How do you hold on to a surface where greasy side chains sit among charged groups and exposed backbone? A binder has to cover the nonpolar parts without burying polar ones unpartnered. That is the problem on UPF0102 protein TASI_0234 from Taylorella, approached here with a helical minibinder of 73 residues.

Target sequence: MTYTQTLPKLQLNSPAQRTGYQYETKARNFLESHGLEFLEQNLRCKVGEIDLLMTDGFELVFVEVRYRKQANFGNGLESISFRKLKRFRMTATYLLPSIKASYPHVKNYQMRFDVVYIDGVAGAESMDWIKNILQ

Starting binder: PLSPLARRIIERIEYLQRRLAARQAARARGESVEEEEGAAADTAGLTDEEIVEYLQQNVILFKRMLIKALEQQ

Modelled complex:
Amino acid sequence: MTYTQTLPKLQLNSPAQRTGYQYETKARNFLESHGLEFLEQNLRCKVGEIDLLMTDGFELVFVEVRYRKQANFGNGLESISFRKLKRFRMTATYLLPSIKASYPHVKNYQMRFDVVYIDGVAGAESMDWIKNILQ
Amino acid sequence: PLSPLARRIIERIEYLQRRLAARQAARARGESVEEEEGAAADTAGLTDEEIVEYLQQNVILFKRMLIKALEQQ
Repeated sequence: MTYTQTLPKLQLNSPAQRTGYQYETKARNFLESHGLEFLEQNLRCKVGEIDLLMTDGFELVFVEVRYRKQANFGNGLESISFRKLKRFRMTATYLLPSIKASYPHVKNYQMRFDVVYIDGVAGAESMDWIKNILQ
Repeated sequence: PLSPLARRIIERIEYLQRRLAARQAARARGESVEEEEGAAADTAGLTDEEIVEYLQQNVILFKRMLIKALEQQ
């Protein structure tokens, strides 16, 4: 008997959702170029969403991707807050049993929470990667 | 030399500290605080006490982010 595991995914039903997916894919490619391995993109549950799920050695990495066109004099970090990162941790904790069932090899990995911030106009985006933001 | 990320984090910390200081000064004078445009969106619906806590928690967060960014340089 073959055991099959599926993870809940966000459906891409709007232009804004498709745009977010494209920036998340850019962040994925950036992280892969730095040696991380991809597991899932766009996970969803009733608590929230995980943009990217990756591994880095023996760490299970939950990635939040933020992007913003450079349109004002602010520095763009206003989209990051303690409350939003707390919800990010709650979402990851909710999904963890399903993730371990789908990817048994990560059962003993330590959790890590990263943020990738993408800022600027198309073709000139900067990417800022902050590892282990909740520790 | 500071990376562009570290400089943006420092600017965010200074901004949050200015908001906290303005609220403390206004309270000492018995005055209401007039927020900078755009700032009210992140604190809409919060009491003064909740706004102070929100600002303090975010200063702590961004200080941790700064340490991480400097370690990554």

All structures and binding effects here are computed rather than measured, so they could be mistaken. Each trial is compared with the current lead, initially the starting binder.

Trial 1 changes lysine 68 to arginine, and as far as predicted binding goes, the edit is neutral. On binder helix 3, either side chain rests against the target's Ile130. Arginine adds a hydrogen bond to the backbone of target Asn132, perhaps only replacing one made by water. Lysine stays.

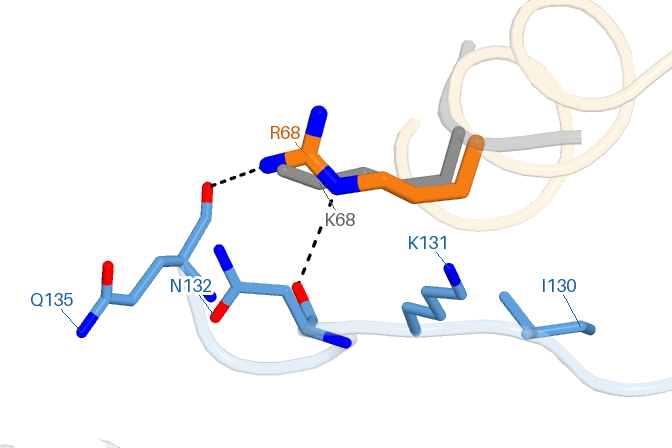
Lysine 68 to arginine, with the old side chain gray, the new one orange, and target Ile130, Lys131, Asn132 and Gln135 blue. These views use one predicted model apiece and draw its polar contacts as dashes; the text goes by what most predictions agree on, which may be fewer bonds.

Trial 2 pairs alanine 41 to aspartate with glutamate 53 to isoleucine, which appears inconsequential for modelled binding. These positions, on helices 2 and 3, have no lasting contact with the target before or after. Binder Lys68 picks up a contact with target Asn132, but neither edit is kept.

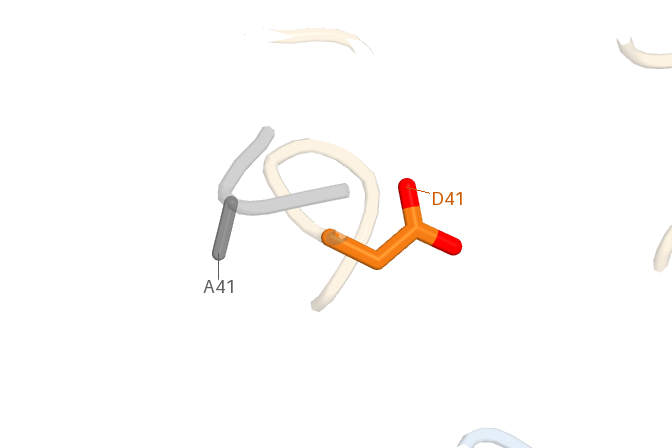
Alanine 41 to aspartate, with no target residue near enough to draw.

Trial 3, the glutamine 72 to phenylalanine variant, shows essentially unchanged predicted binding. Near the end of helix 3, glutamine hydrogen bonds to the backbone of target Trp129 and Lys131. The ring gives up those bonds and leans on Trp129, while binder Glu11, Arg64 and Lys68 gain hydrogen bonds. It may be an even trade, and glutamine remains.

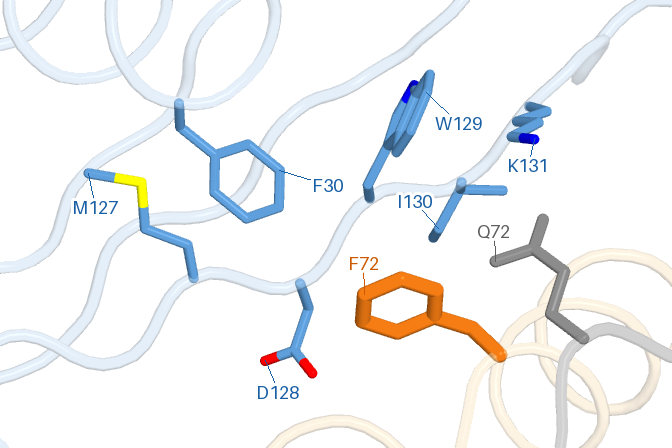
Glutamine 72 to phenylalanine, near target Trp129, Ile130 and Lys131.

Trial 4 combines arginine 8 to tyrosine with phenylalanine 62 to tyrosine, and honestly, the prediction looks like a wash. On helix 1, position 8 exchanges contacts with target Asn75 and a salt bridge to Asp128 for packing against target Phe73 and Leu77. On helix 3, position 62 leaves target Leu77, stays against Ile80 and hydrogen bonds to its backbone. Binder Ile9, Arg12 and Met65 lose some packing, plausibly cancelling the gains. Both edits are dropped.

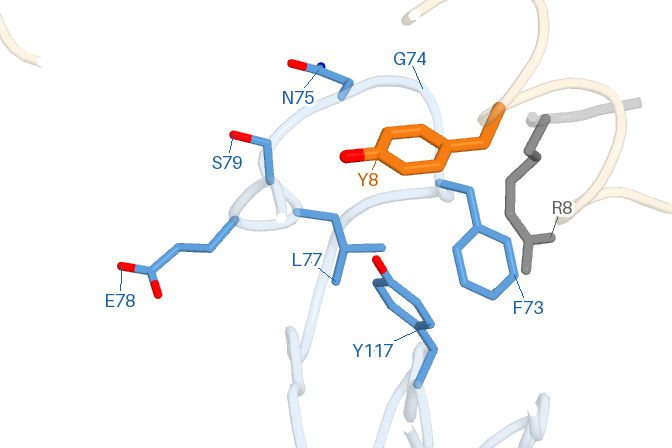
Arginine 8 to tyrosine, with target residues including Phe73, Asn75 and Leu77.

Trial 5 changes leucine 5 to phenylalanine, and for binding the target, this is predicted to be beneficial. The helix 1 leucine touches target Asp128 and Ile130. Phenylalanine keeps both and reaches target Tyr117, so the larger, flat side chain probably covers these strands more fully. Elsewhere, binder Glu11 hydrogen bonds to target Asn75, binder Lys68 bonds to the backbone of target Lys131, and binder Tyr54 meets target Arg83. This becomes the current lead.

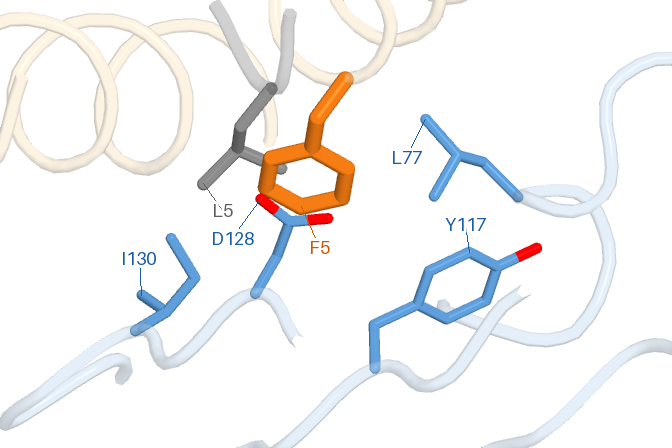
Leucine 5 to phenylalanine, among target Leu77, Tyr117, Asp128 and Ile130.

Trial 6, phenylalanine 5 to isoleucine, appears detrimental to predicted binding. Isoleucine still touches target Tyr117 and Asp128 but misses Ile130, and binder Leu61 and Met65 both lose target Ile133. Being hydrophobic is apparently not enough here, as a short, branched side chain may not span what the ring does. Phe5 stays.

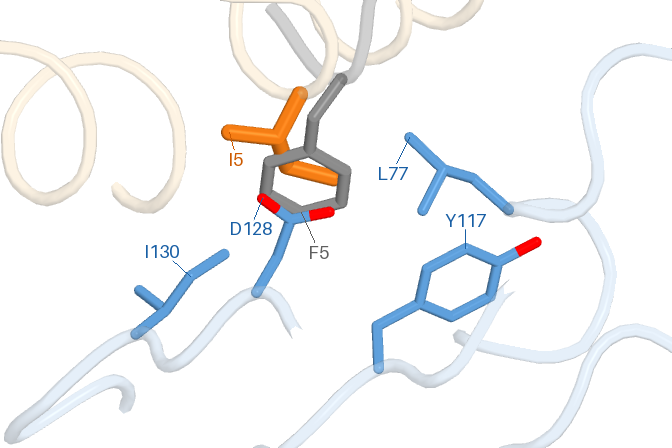
Phenylalanine 5 to isoleucine, among target Leu77, Tyr117, Asp128 and Ile130.

Trial 7, carrying arginine 8 to tyrosine and asparagine 58 to serine, shows about the same computed binding. In the current lead, Arg8 contacts target Asn75 and pairs with Asp119, but also sits near the target's positive Arg68. Tyrosine instead engages target Ile80 and Tyr117. On helix 3, serine only grazes target Phe82, whereas asparagine bonds to its backbone and lies against target Ser81. The whole binder shifts too, so the effects are hard to separate. Neither edit is retained.

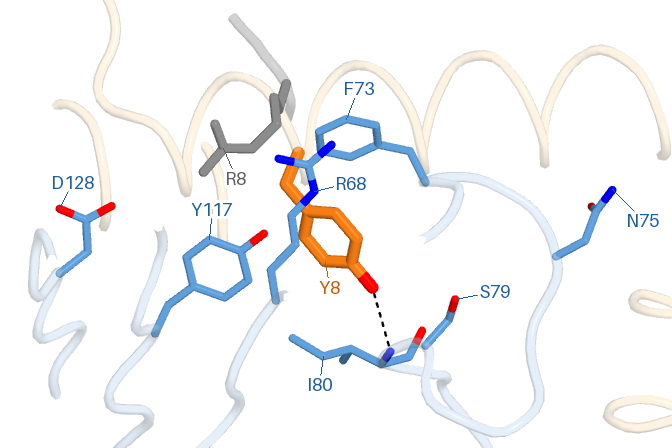
Arginine 8 to tyrosine, with target residues including Arg68, Asn75, Ile80 and Tyr117.

Trial 8 takes phenylalanine 5 to tyrosine, and frankly, the modelled mutant looks like a big step backward. No reliable bound arrangement emerges, so there are no new contacts to read. Phenylalanine sits against target Tyr117, Asp128 and Ile130, and one possibility is that an added hydroxyl would be buried there without a good partner. The current lead stands.

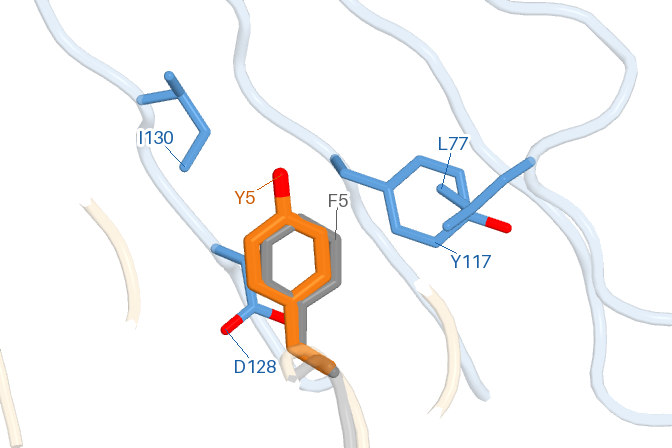
Phenylalanine 5 to tyrosine, overlaid on the current lead's pose with target Leu77, Tyr117, Asp128 and Ile130.

Trial 9 changes aspartate 42 to alanine, which is neutral as far as expected binding goes. The helix 2 aspartate only brushes target Arg83, and alanine makes a backbone hydrogen bond to it. That suggests the carboxylate contributes little, though the edit is not kept.

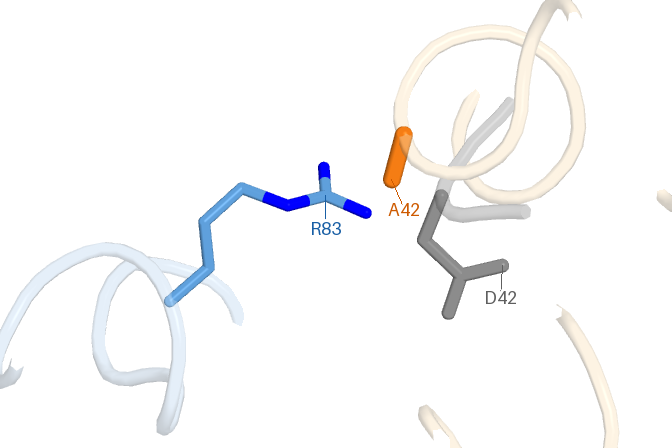
Aspartate 42 to alanine, beside target Arg83.

Trial 10, glutamine 57 to tyrosine, appears strongly detrimental to binding in the prediction. Both residues lie against target Phe82 from helix 3, but with tyrosine present, binder Leu61 loses its own contact with Phe82. The bulky ring may displace a better-fitting neighbor, although that small change hardly accounts for so large a drop. Glutamine stays.

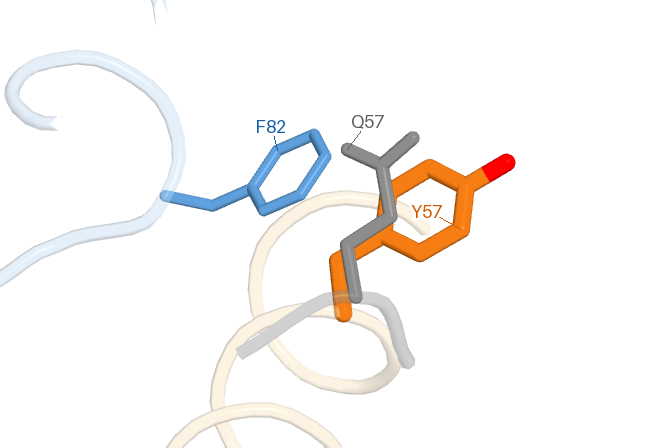
Glutamine 57 to tyrosine, beside target Phe82.

Trial 11, the methionine 65 to isoleucine variant, shows no real change in predicted binding. This helix 3 position keeps target Ile133 and swaps Ile80 for Ile130, while binder Tyr54 and Leu61 shed some packing. Either nonpolar side chain seems to suit this cluster of isoleucines, and methionine remains.

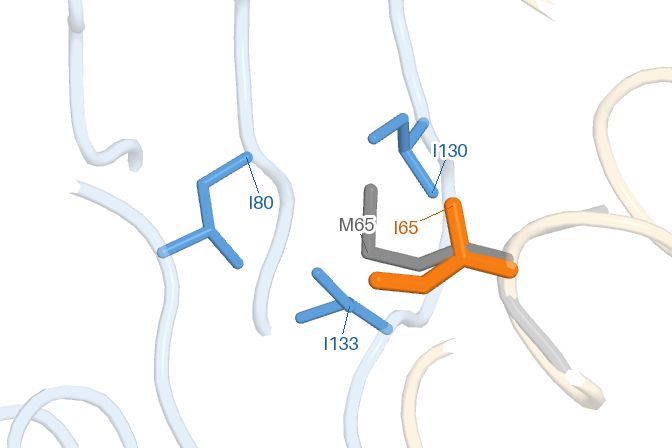
Methionine 65 to isoleucine, among target Ile80, Ile130 and Ile133.

Trial 12 takes alanine 69 to isoleucine, and honestly, the computed result looks like an improvement. From helix 3, alanine scarcely reaches target Ile130, while isoleucine settles against it, probably burying nonpolar surface that a methyl group leaves open. Binder Phe5 also gains target Leu77, and binder Arg8 adds a hydrogen bond to the backbone of target Asn75. Ile69 joins Phe5 in the current lead.

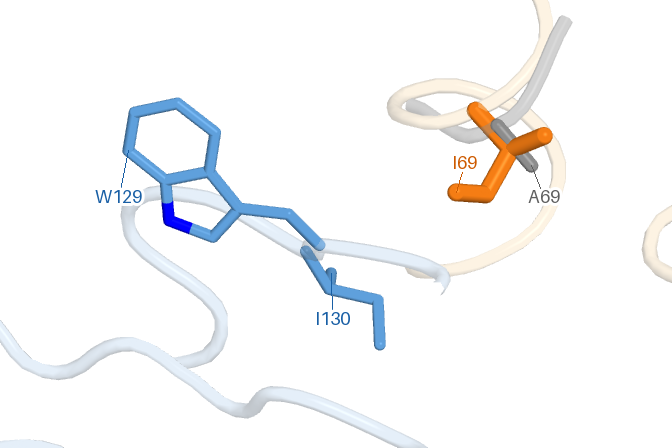
Alanine 69 to isoleucine, beside target Trp129 and Ile130.

Trial 13 changes tyrosine 54 to aspartate, and for predicted binding, the edit is severely detrimental. The helix 3 tyrosine only skims target Ser81 and Arg83, yet the variant cannot be placed on the target with any certainty. Such light contacts do not explain the loss, and the variant is set aside.

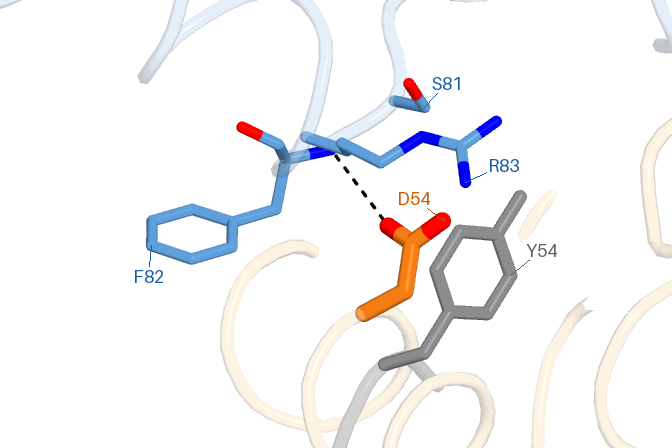
Tyrosine 54 to aspartate, near target Ser81, Phe82 and Arg83.

Trial 14 combines arginine 27 to valine with tyrosine 54 to aspartate, and the pair appears beneficial to modelled binding. Asp54 now rests against target Arg83, a reasonable neighbor for an acid, though no salt bridge is seen. Position 27, on helix 1, has no persistent target contact as either residue. Val27 is the only difference from trial 13, so it matters when Asp54 is present, but the contacts do not say why, and it is not tested alone. Both edits enter the current lead.

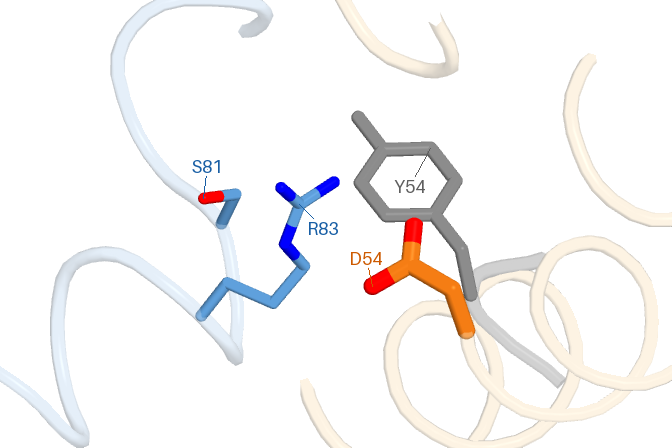
Tyrosine 54 to aspartate, near target Ser81 and Arg83.

Trial 15, with phenylalanine 5 to methionine and arginine 64 to tyrosine, shows greatly reduced predicted binding. In the current lead, Phe5 spans target Leu77, Tyr117, Asp128 and Ile130, and Arg64 on helix 3 touches target Gln135. The variant has no trustworthy pose. Losing the ring would fit the sensitivity of position 5, but either edit could be responsible, and both are discarded.

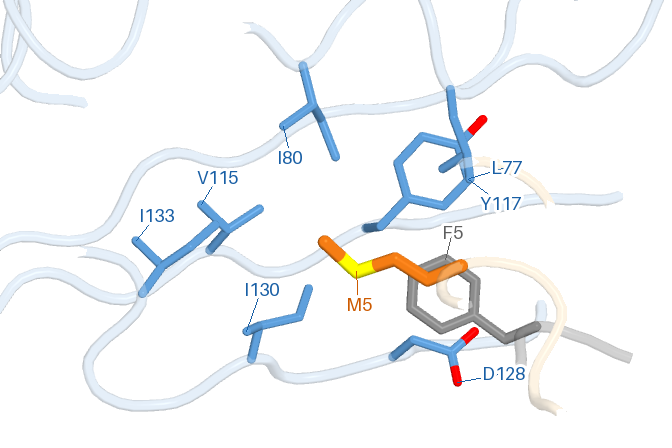
Phenylalanine 5 to methionine, overlaid on the current lead's pose with target residues including Leu77, Tyr117, Asp128 and Ile130.

Trial 16 takes phenylalanine 62 to aspartate, and in the prediction this mutant looks like a step backward. The ring covers target Leu77 and Ile80, whereas aspartate finds no stable contact, as one might expect of a short, charged group facing hydrocarbon. Binder Phe5 also loses target Leu77, and binder Arg8 loses contacts with target Asn75. A new salt bridge from binder Asp54 to target Arg83 apparently cannot compensate, so Phe62 stays.

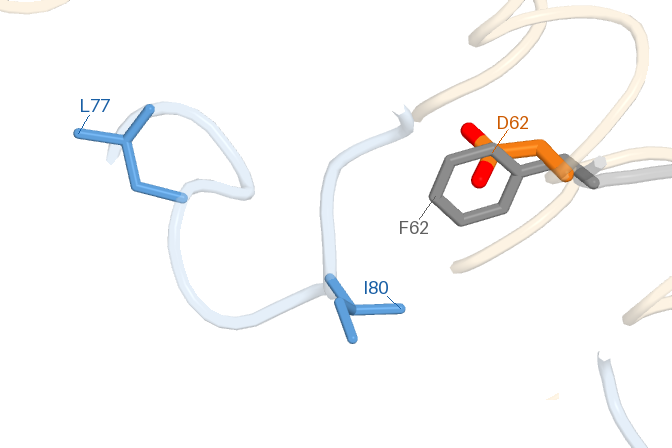
Phenylalanine 62 to aspartate, beside target Leu77 and Ile80.

The best design overall comes from trial 14 and carries leucine 5 to phenylalanine, arginine 27 to valine, tyrosine 54 to aspartate and alanine 69 to isoleucine. Its predicted binding is far better than the starting binder's, and its interface is modelled with confidence.

Final binder: PLSPFARRIIERIEYLQRRLAARQAAVARGESVEEEEGAAADTAGLTDEEIVEDLQQNVILFKRMLIKILEQQ

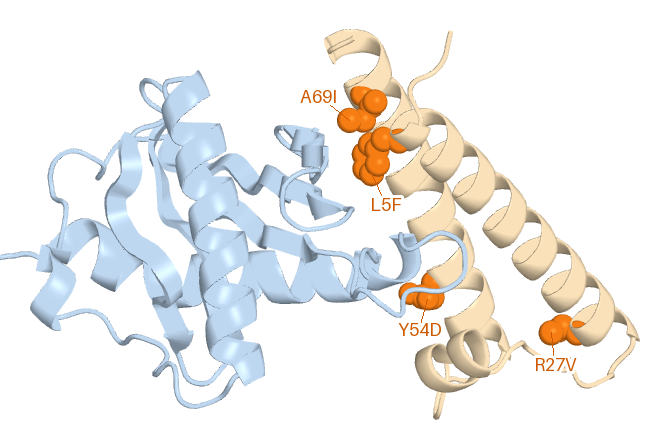
The final complex, with the target pale blue, the binder pale orange, and side chains that differ from the start as orange spheres.

For this target, the predictions favor nonpolar coverage of its Leu77, Ile80, Tyr117, Ile130 and Ile133 by helices 1 and 3. On the binder, that means phenylalanine at 5, isoleucine rather than alanine at 69, an aromatic ring at 62, and methionine or isoleucine at 65, with Ile9 and Leu61 alongside. Around that core, binder positions 8, 58, 68 and 72 supply polar contacts, and the replacements tried there make little net difference.

The predictions argue against isoleucine or tyrosine at binder position 5, tyrosine at 57, where glutamine shares target Phe82 with binder Leu61, and aspartate at 62. They favor aspartate at 54 only together with valine at 27.